# Fitting a helical minibinder to MraZ

An arginine sits beside a glutamate on the strands of this target, a charged pair in a site otherwise rich in aromatic and aliphatic side chains. The protein is the transcriptional regulator MraZ from unclassified Elusimicrobiota, possibly a single domain of it.

Target sequence: MYYSGIYYHSLDKKNRFFLPSKLRKSKARFVFTTPVVDKCIYLYPDDEWKKILLKFDNLQLKDKSQERAFKRIFLSSAEDAQVDPQGRLLIPKKLISEAKIDKKDSPADKKIVIVGIGNRLEIWSEKHWKQYLLKAKKISYKVAQELEI

Starting minibinder, 69 residues: GKREEEIAALEILILRIQPHIALLKWGAEGMKKENPEMYKIQKDVLEFDIELAEEELEKQQKRLKKAKQ

In silico complex, binder last:
């Protein structure tokens, strides 16, 4: 299943959010991970995560020490999640901290943006989502200039 | 010391960025094969995400070089 769209939500005091019903139809299990490079959280449906794990299992690098480190670091960054009976997902505190979602920039009702892109959902603070969009506009403009269009 | 701790932190950060870049590229490749129409709609965003991650990797690699000097 491939995702699209932007959804505006809030985390409750326990760092839970309602997954939009359209996005959880046939899926009850997800995997959280963090991209490290962006201040967001990735959310993969379990079947998509299994495809990713197969690609990592088949990865072969010339330097086997680097290959082992790559696989070990990748696997340790992932956390299983399950939708509760009320349709909510709990985001682990570690990932909230790494993504800087609980910063005091939005102290009332931790406002989040859920973004569907490709094979994943992304969870951003509203502030970091705006910063990402500003940076994305600059890159798109630079690429267009280099292509002379 | 603080210098050795900074170097170790940067090395771990770089090791976390590299799998992330692979994740993004494999996701885009898979989408291109399995749903080319959706890929055409999302291509610019998918490529931008990869470019940002590659830019961040280069930034951290430069910081690591400087810290080791």
């Amino acid at each position: 299943m491939y995702y699209s769209g932007i959804y505006y939500h809030s985390l409750d005091k326990k760092n839970r959010f309602f997954l939009p019903s359209k996005l959880r139809k046939s899926k009850a299990r997800f995997v959280f991970t963090t991209p490290v490079v962006d201040k967001c959280i990735y959310l993969y449906p379990d079947d998509e995560w299994k495809k990713i794990l197969l690609k990592f299992d088949n990865l072969q690098l010339k330097d086997k020490s680097q290959e082992r480190a790559f696989k070990r670091i990748f696997l340790s960054s992932a956390e299983d999640a399950q939708v509760d009976p009320q349709g909510r997902l709990l985001i682990p505190k570690k990932l909230i901290s790494e993504a800087k979602i609980d910063k005091k920039d939005s102290p009332a009702d931790k406002k989040i943006v859920i973004v569907g892109i490709g094979n994943r959902l992304e969870i951003w603070s509203e502030k970091h989502w705006k910063q990402y969009l500003l940076k994305a506009k600059k890159i798109s403009y630079k690429v267009a200039q280099e292509l002379e269009i | 010391g603080k210098r050795e701790e900074e170097i170790a932190a940067l090395e771990i950060l770089i090791l976390r960025i590299q799998p992330h870049i692979a994740l993004l590229k494999w996701g885009a490749e898979g989408m291109k094969k399995e749903n080319p129409e959706m890929y055409k709609i999302q291509k610019d965003v998918l490529e931008f995400d990869i470019e940002l991650a590659e830019e961040e990797l280069e930034k951290q690699q430069k910081r690591l070089k400087k810290a080791k000097q």

All structures and effects on binding here are computed predictions, not measurements. Each trial makes substitutions in the working design, the best binder so far, and is compared with it. Only improvements carry forward.

## The binder's two contact helices

What does L46E+D49H+E51D do in the second helix?

Result: The predicted effect is negative. Beforehand, binder L46 packs against target I117, D49 pairs with target R120 and hydrogen-bonds to Y132, and E51 grazes target I139. The variant cannot be placed reliably. Putting a charge against isoleucine may be costly, but no substitution is tested alone.

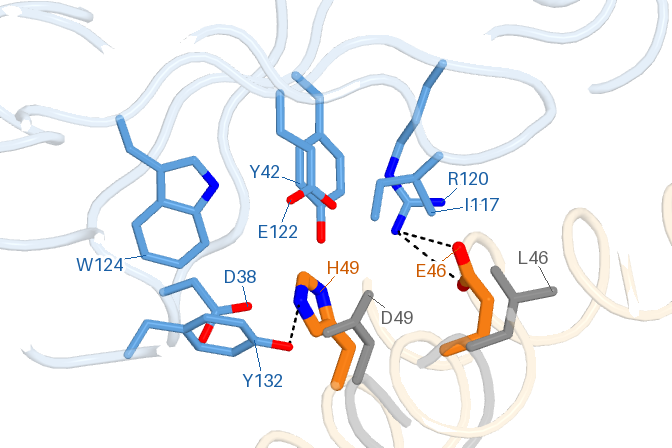
D49H and L46E near target I117, R120, E122 and Y132, with old side chains gray, new ones orange and target residues blue. These views use one predicted model apiece and draw its polar contacts as dashes; the text goes by what most predictions agree on, which may be fewer bonds.

How does R16Y+L23T fare in the first helix?

Result: The predicted effect is neutral, so neither is kept. Binder Y16 retains the packing against target V36 and I73 but loses the salt bridge to E98. Binder L23 reaches target Y42, Y44, I52 and F74, whereas the shorter threonine meets only I52. The contacts do not explain why these losses are tolerated.

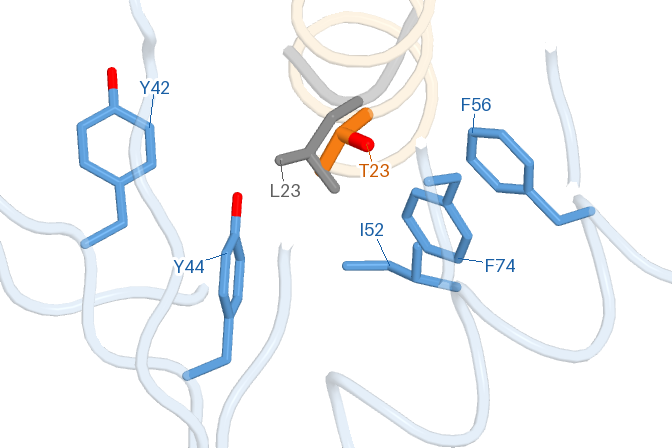
L23T among target Y42, Y44, I52 and F74.

What happens when G30A adds a methyl group?

Result: It has a negative predicted effect. Binder G30 just brushes target Y2, and the alanine variant has no dependable position on the target. The site may need glycine's small size or backbone freedom.

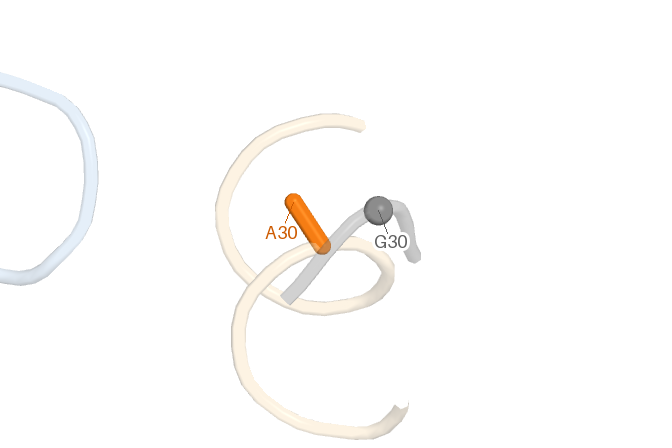
G30A, with no target residue close enough to be drawn.

What does a ring bring in L23F?

Result: The effect is predicted to be negative. Binder L23 nestles among target Y42, Y44, I52 and F74, but with phenylalanine the complex becomes uncertain. The rigid ring may be too large for this pocket.

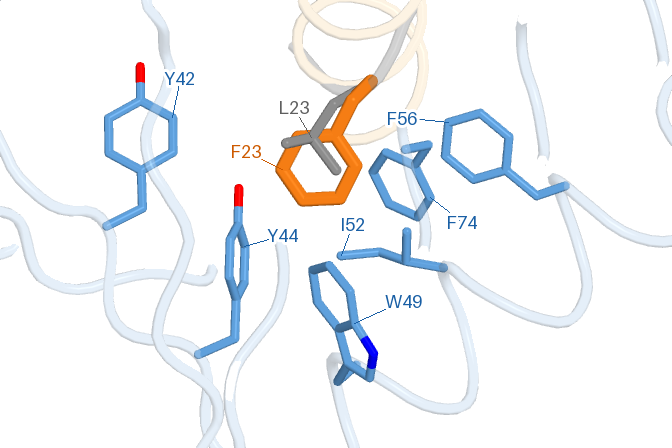
L23F, laid onto the earlier design's pose, among target Y42, Y44, I52 and F74.

## Around the target's N-terminus and its flanking surfaces

What follows from the polar swap I41Q?

Result: The predicted effect is strongly positive, and I41Q enters the working design. Binder I41 has no consistent partner, and Q41 only skims target E146. Elsewhere, binder M31 gains a backbone hydrogen bond to target Y2 and binder M38 settles against target Y3 and S4, while binder E34 loses its salt bridge to target K51. The benefit may be indirect, since glutamine's own contact hardly explains it.

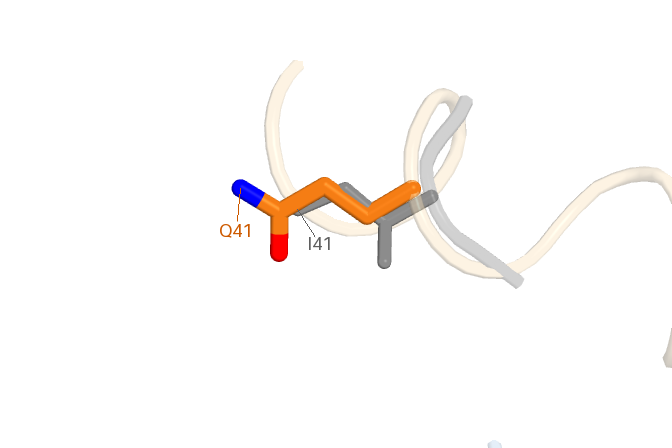
I41Q, with no target residue near enough to show.

How does the interface respond to H20M+E34M?

Result: A large negative effect is predicted. Binder H20 lies against target P35, V37 and Y42, and binder E34 hydrogen-bonds to target Y2. No trustworthy arrangement emerges for the variant. Losing polar groups could matter at either position.

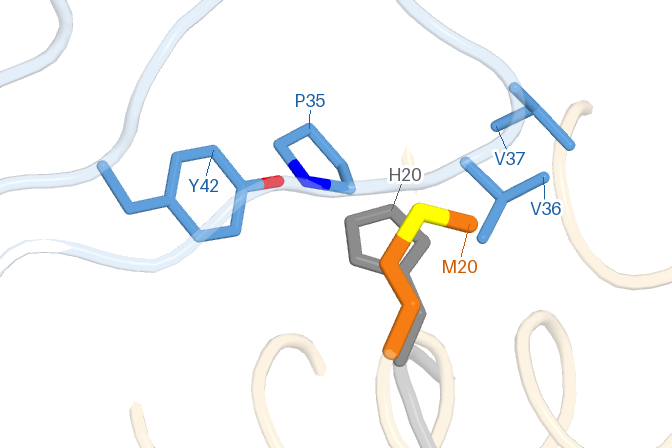
H20M beside target P35, V37 and Y42.

What comes of I17Q+Q18E+L52Y?

Result: Together they have a strongly negative predicted effect. Binder Q17 largely gives up isoleucine's packing against target V36 and V37, while E18 stays on target F70. Binder Y52 keeps leucine's contact with target K135, hydrogen-bonds to it and reaches I139. Other polar contacts form, but those from binder M31's backbone to target Y2 and from binder M38 to target Y3 disappear. The losses may outweigh the additions.

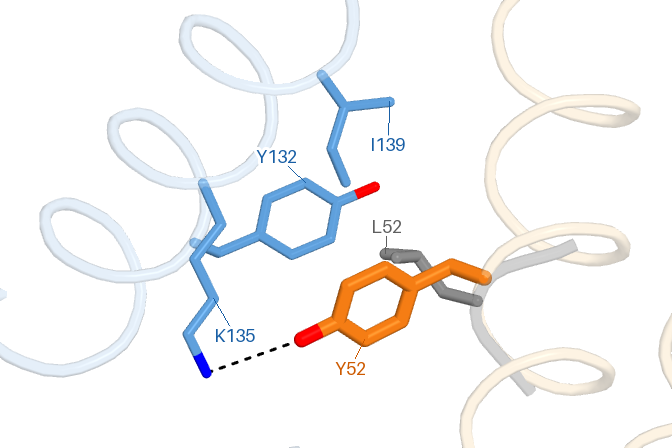
L52Y beside target Y132, K135 and I139.

Where does G30Q+M38L+F48L lead?

Result: The predicted effect is large and negative. In the working design, binder G30's backbone hydrogen-bonds to target Y2, M38 covers target Y2, Y3 and S4, and F48 rests on target Y132, A136, I139 and V143. The variant's placement is unresolved. Replacing glycine is a plausible contributor, given G30A, though the other substitutions could also weaken packing.

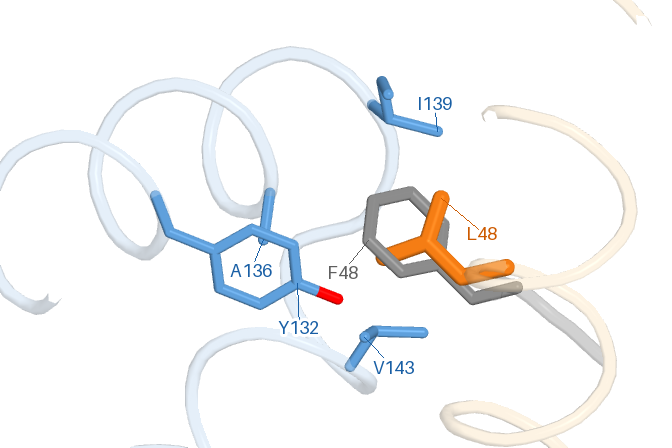
F48L facing target Y132, A136, I139 and V143.

What about R16Y+E34L+V45I?

Result: This combination's predicted effect is strongly negative. Binder R16 pairs with target E98, E34 hydrogen-bonds to target Y2, and V45 fits against target I117, E146 and L147. The new contacts cannot be read reliably. R16Y is tolerated earlier alongside L23T, so suspicion leans toward leucine's inability to make the side-chain hydrogen bond or isoleucine's extra bulk.

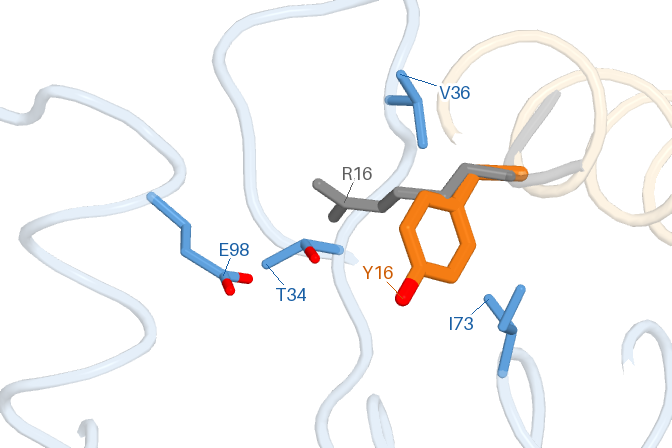
R16Y, laid onto the earlier design's pose, near target V36, I73 and E98.

## The charged pair on the target's strands

What do the amides of H20N+D49Q change?

Result: The predicted effect is positive, and both join the working design. Binder N20 keeps only target P35 among histidine's packing partners. Binder D49 forms a salt bridge with target R120 but sits near the like-charged E122, whereas Q49 hydrogen-bonds to both, giving up the bond to target Y132. A neutral amide can donate and accept hydrogen bonds, so it plausibly suits this pair without the repulsion. Its contribution cannot be separated from that of H20N.

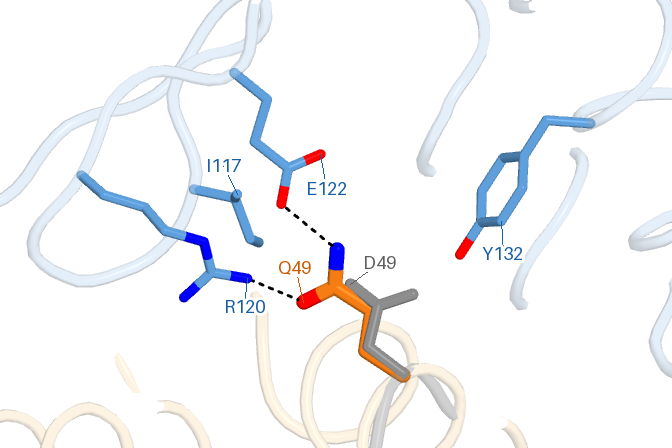
D49Q near target R120, E122 and Y132.

How does I17V+F48A+Q49M compare?

Result: The effect is predicted to be strongly negative. Binder I17 touches target V37, F48 lies along the target helix bearing Y132 and I139, and Q49 bridges the charged pair. The variant finds no convincing fit. Smaller hydrophobic side chains and the missing amide are all possible causes.

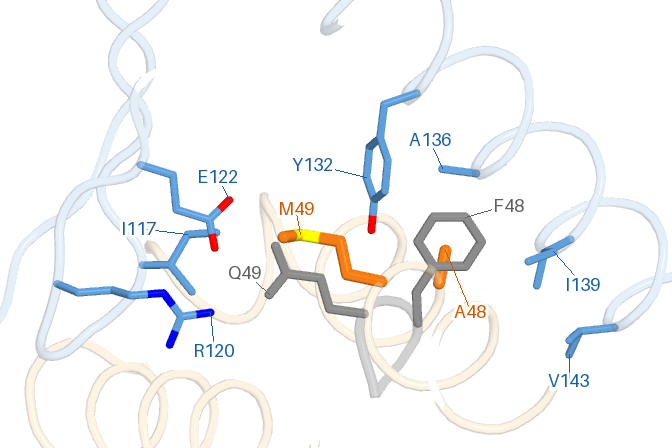
F48A and Q49M near target R120, E122, Y132 and I139.

## The aromatic pocket and its rim

What does exchanging rings in W26Y do?

Result: Its predicted effect is neutral, and tryptophan stays. Binder W26 leans on target K55 and F56, while Y26 meets I52 and K55. Binder A22 also replaces P19 against target F56. The packing seems to be redistributed with little net change.

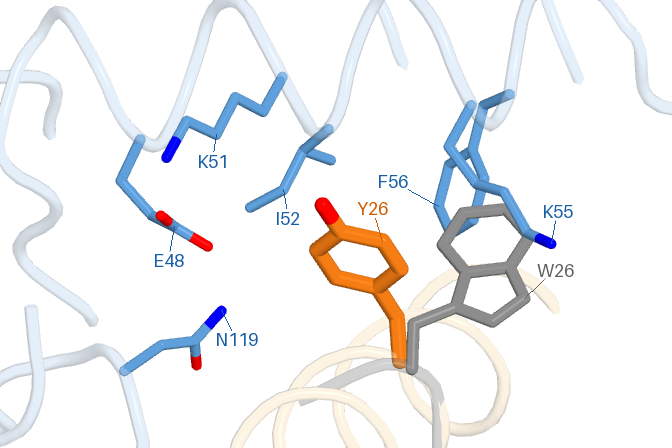
W26Y beside target I52, K55 and F56.

How does L23F behave in the current working design?

Result: Here the predicted effect is strongly negative. Binder L23 now contacts target I52, F56 and F74, and phenylalanine again leaves the binding geometry in doubt. Seeing this in two backgrounds supports a size limit in the pocket.

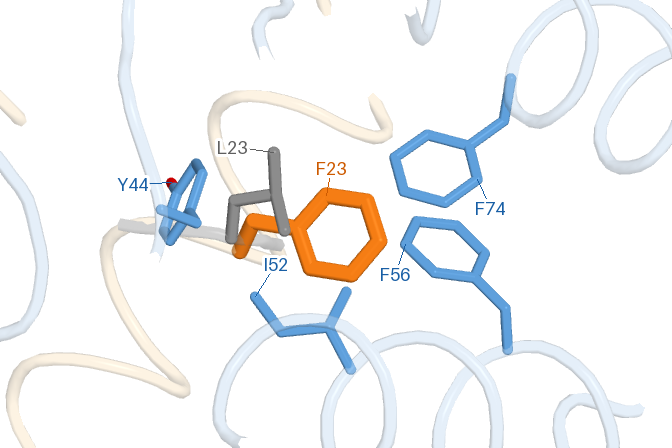
L23F, laid onto the earlier design's pose, among target I52, F56 and F74.

What happens with L24R+G27S?

Result: A negative effect is predicted. Binder R24 trades leucine's packing against target Y42 for a hydrogen bond to it and a salt bridge to D38. Binder S27 hydrogen-bonds to target N119, which glycine only brushes. Meanwhile, binder M38 loses target Y3 and S4, suggesting that the new polar contacts come at the expense of the fit at the target's N-terminus.

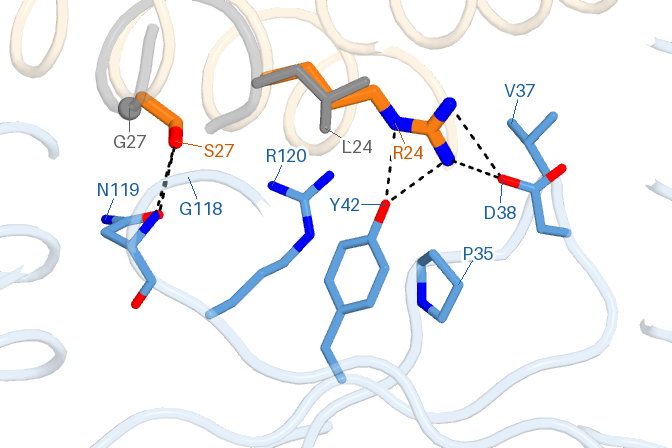
L24R and G27S near target D38, Y42 and N119.

What is the effect of P19I+W26F+E56P?

Result: It is predicted to be positive, and all three carry forward. Binder I19 keeps proline's contacts with target F70 and F74 and swaps F56 for I73. Binder F26 leaves target F56 and lies against K51, I52 and K55, while binder P56 retains little of glutamate's contact with target V37.

Nearby, binder I12, N20 and A22 gain packing as Q18, L23 and L24 lose some. Removing a proline from the first helix may steady it, but the trial adds one to the second and isolates no cause.

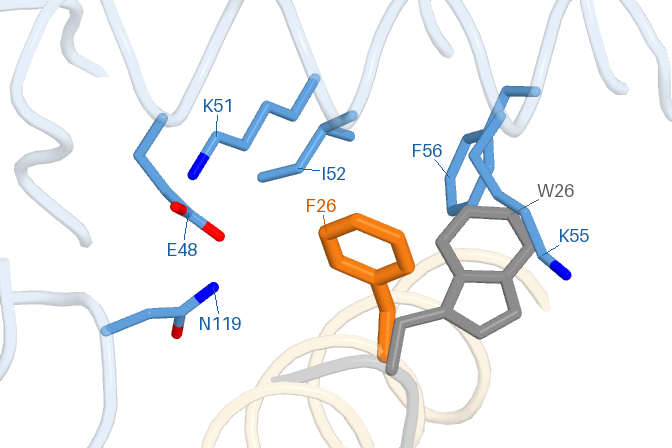
W26F beside target K51, I52, K55 and F56.

How does L15V+L23I+L24S turn out?

Result: The predicted effect is strongly negative. Binder V15 loses leucine's contact with target A69, and I23 exchanges target Y42 for Y44 and F74. Binder S24 hydrogen-bonds to target R120, which leucine only grazes, while binder Q49 loses its bond to that arginine and N20 its packing against target Y42. These disruptions may together explain the decline.

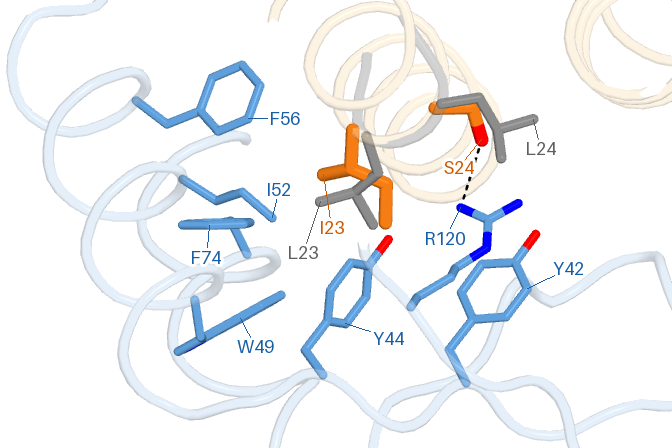
L23I and L24S near target Y42, I52, F74 and R120.

## The whole interface

The best design carries P19I+H20N+W26F+I41Q+D49Q+E56P. Relative to the start, the predicted effect is strongly positive, and the interface is modelled with confidence.

Final sequence: GKREEEIAALEILILRIQINIALLKFGAEGMKKENPEMYKQQKDVLEFQIELAEEPLEKQQKRLKKAKQ

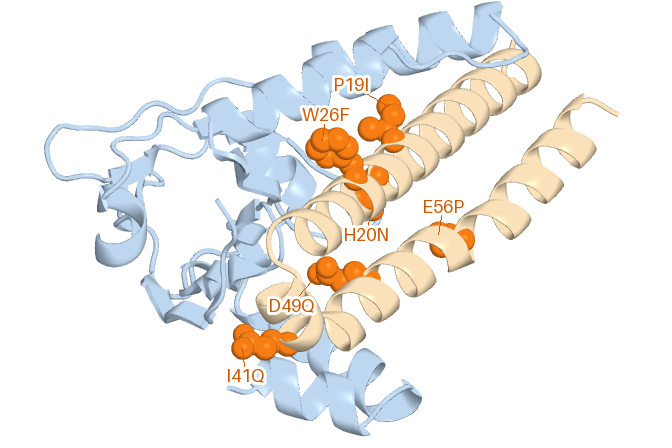
The final complex, with the target pale blue, the binder pale orange and side chains that differ from the start as orange spheres.

On the binder's first helix, the predictions favor aliphatic L15 and I19 against target F70 and I73, a medium-sized L23 in the aromatic pocket, and a ring at position 26 beside target K55. Around target Y2 and Y3, they favor keeping the binder's small G30, polar E34 and flexible M31 and M38.

On the second helix, they favor glutamine at 41, hydrophobic V45 and L46 against target I117, and F48 against the target helix bearing Y132. A neutral amide at binder position 49, tested together with N20, appears to suit target R120 and E122.

The predictions argue against phenylalanine at binder position 23 and against enlarging G30. More tentatively, they discourage shrinking F48 or adding polar contacts that cost packing at the target's N-terminus.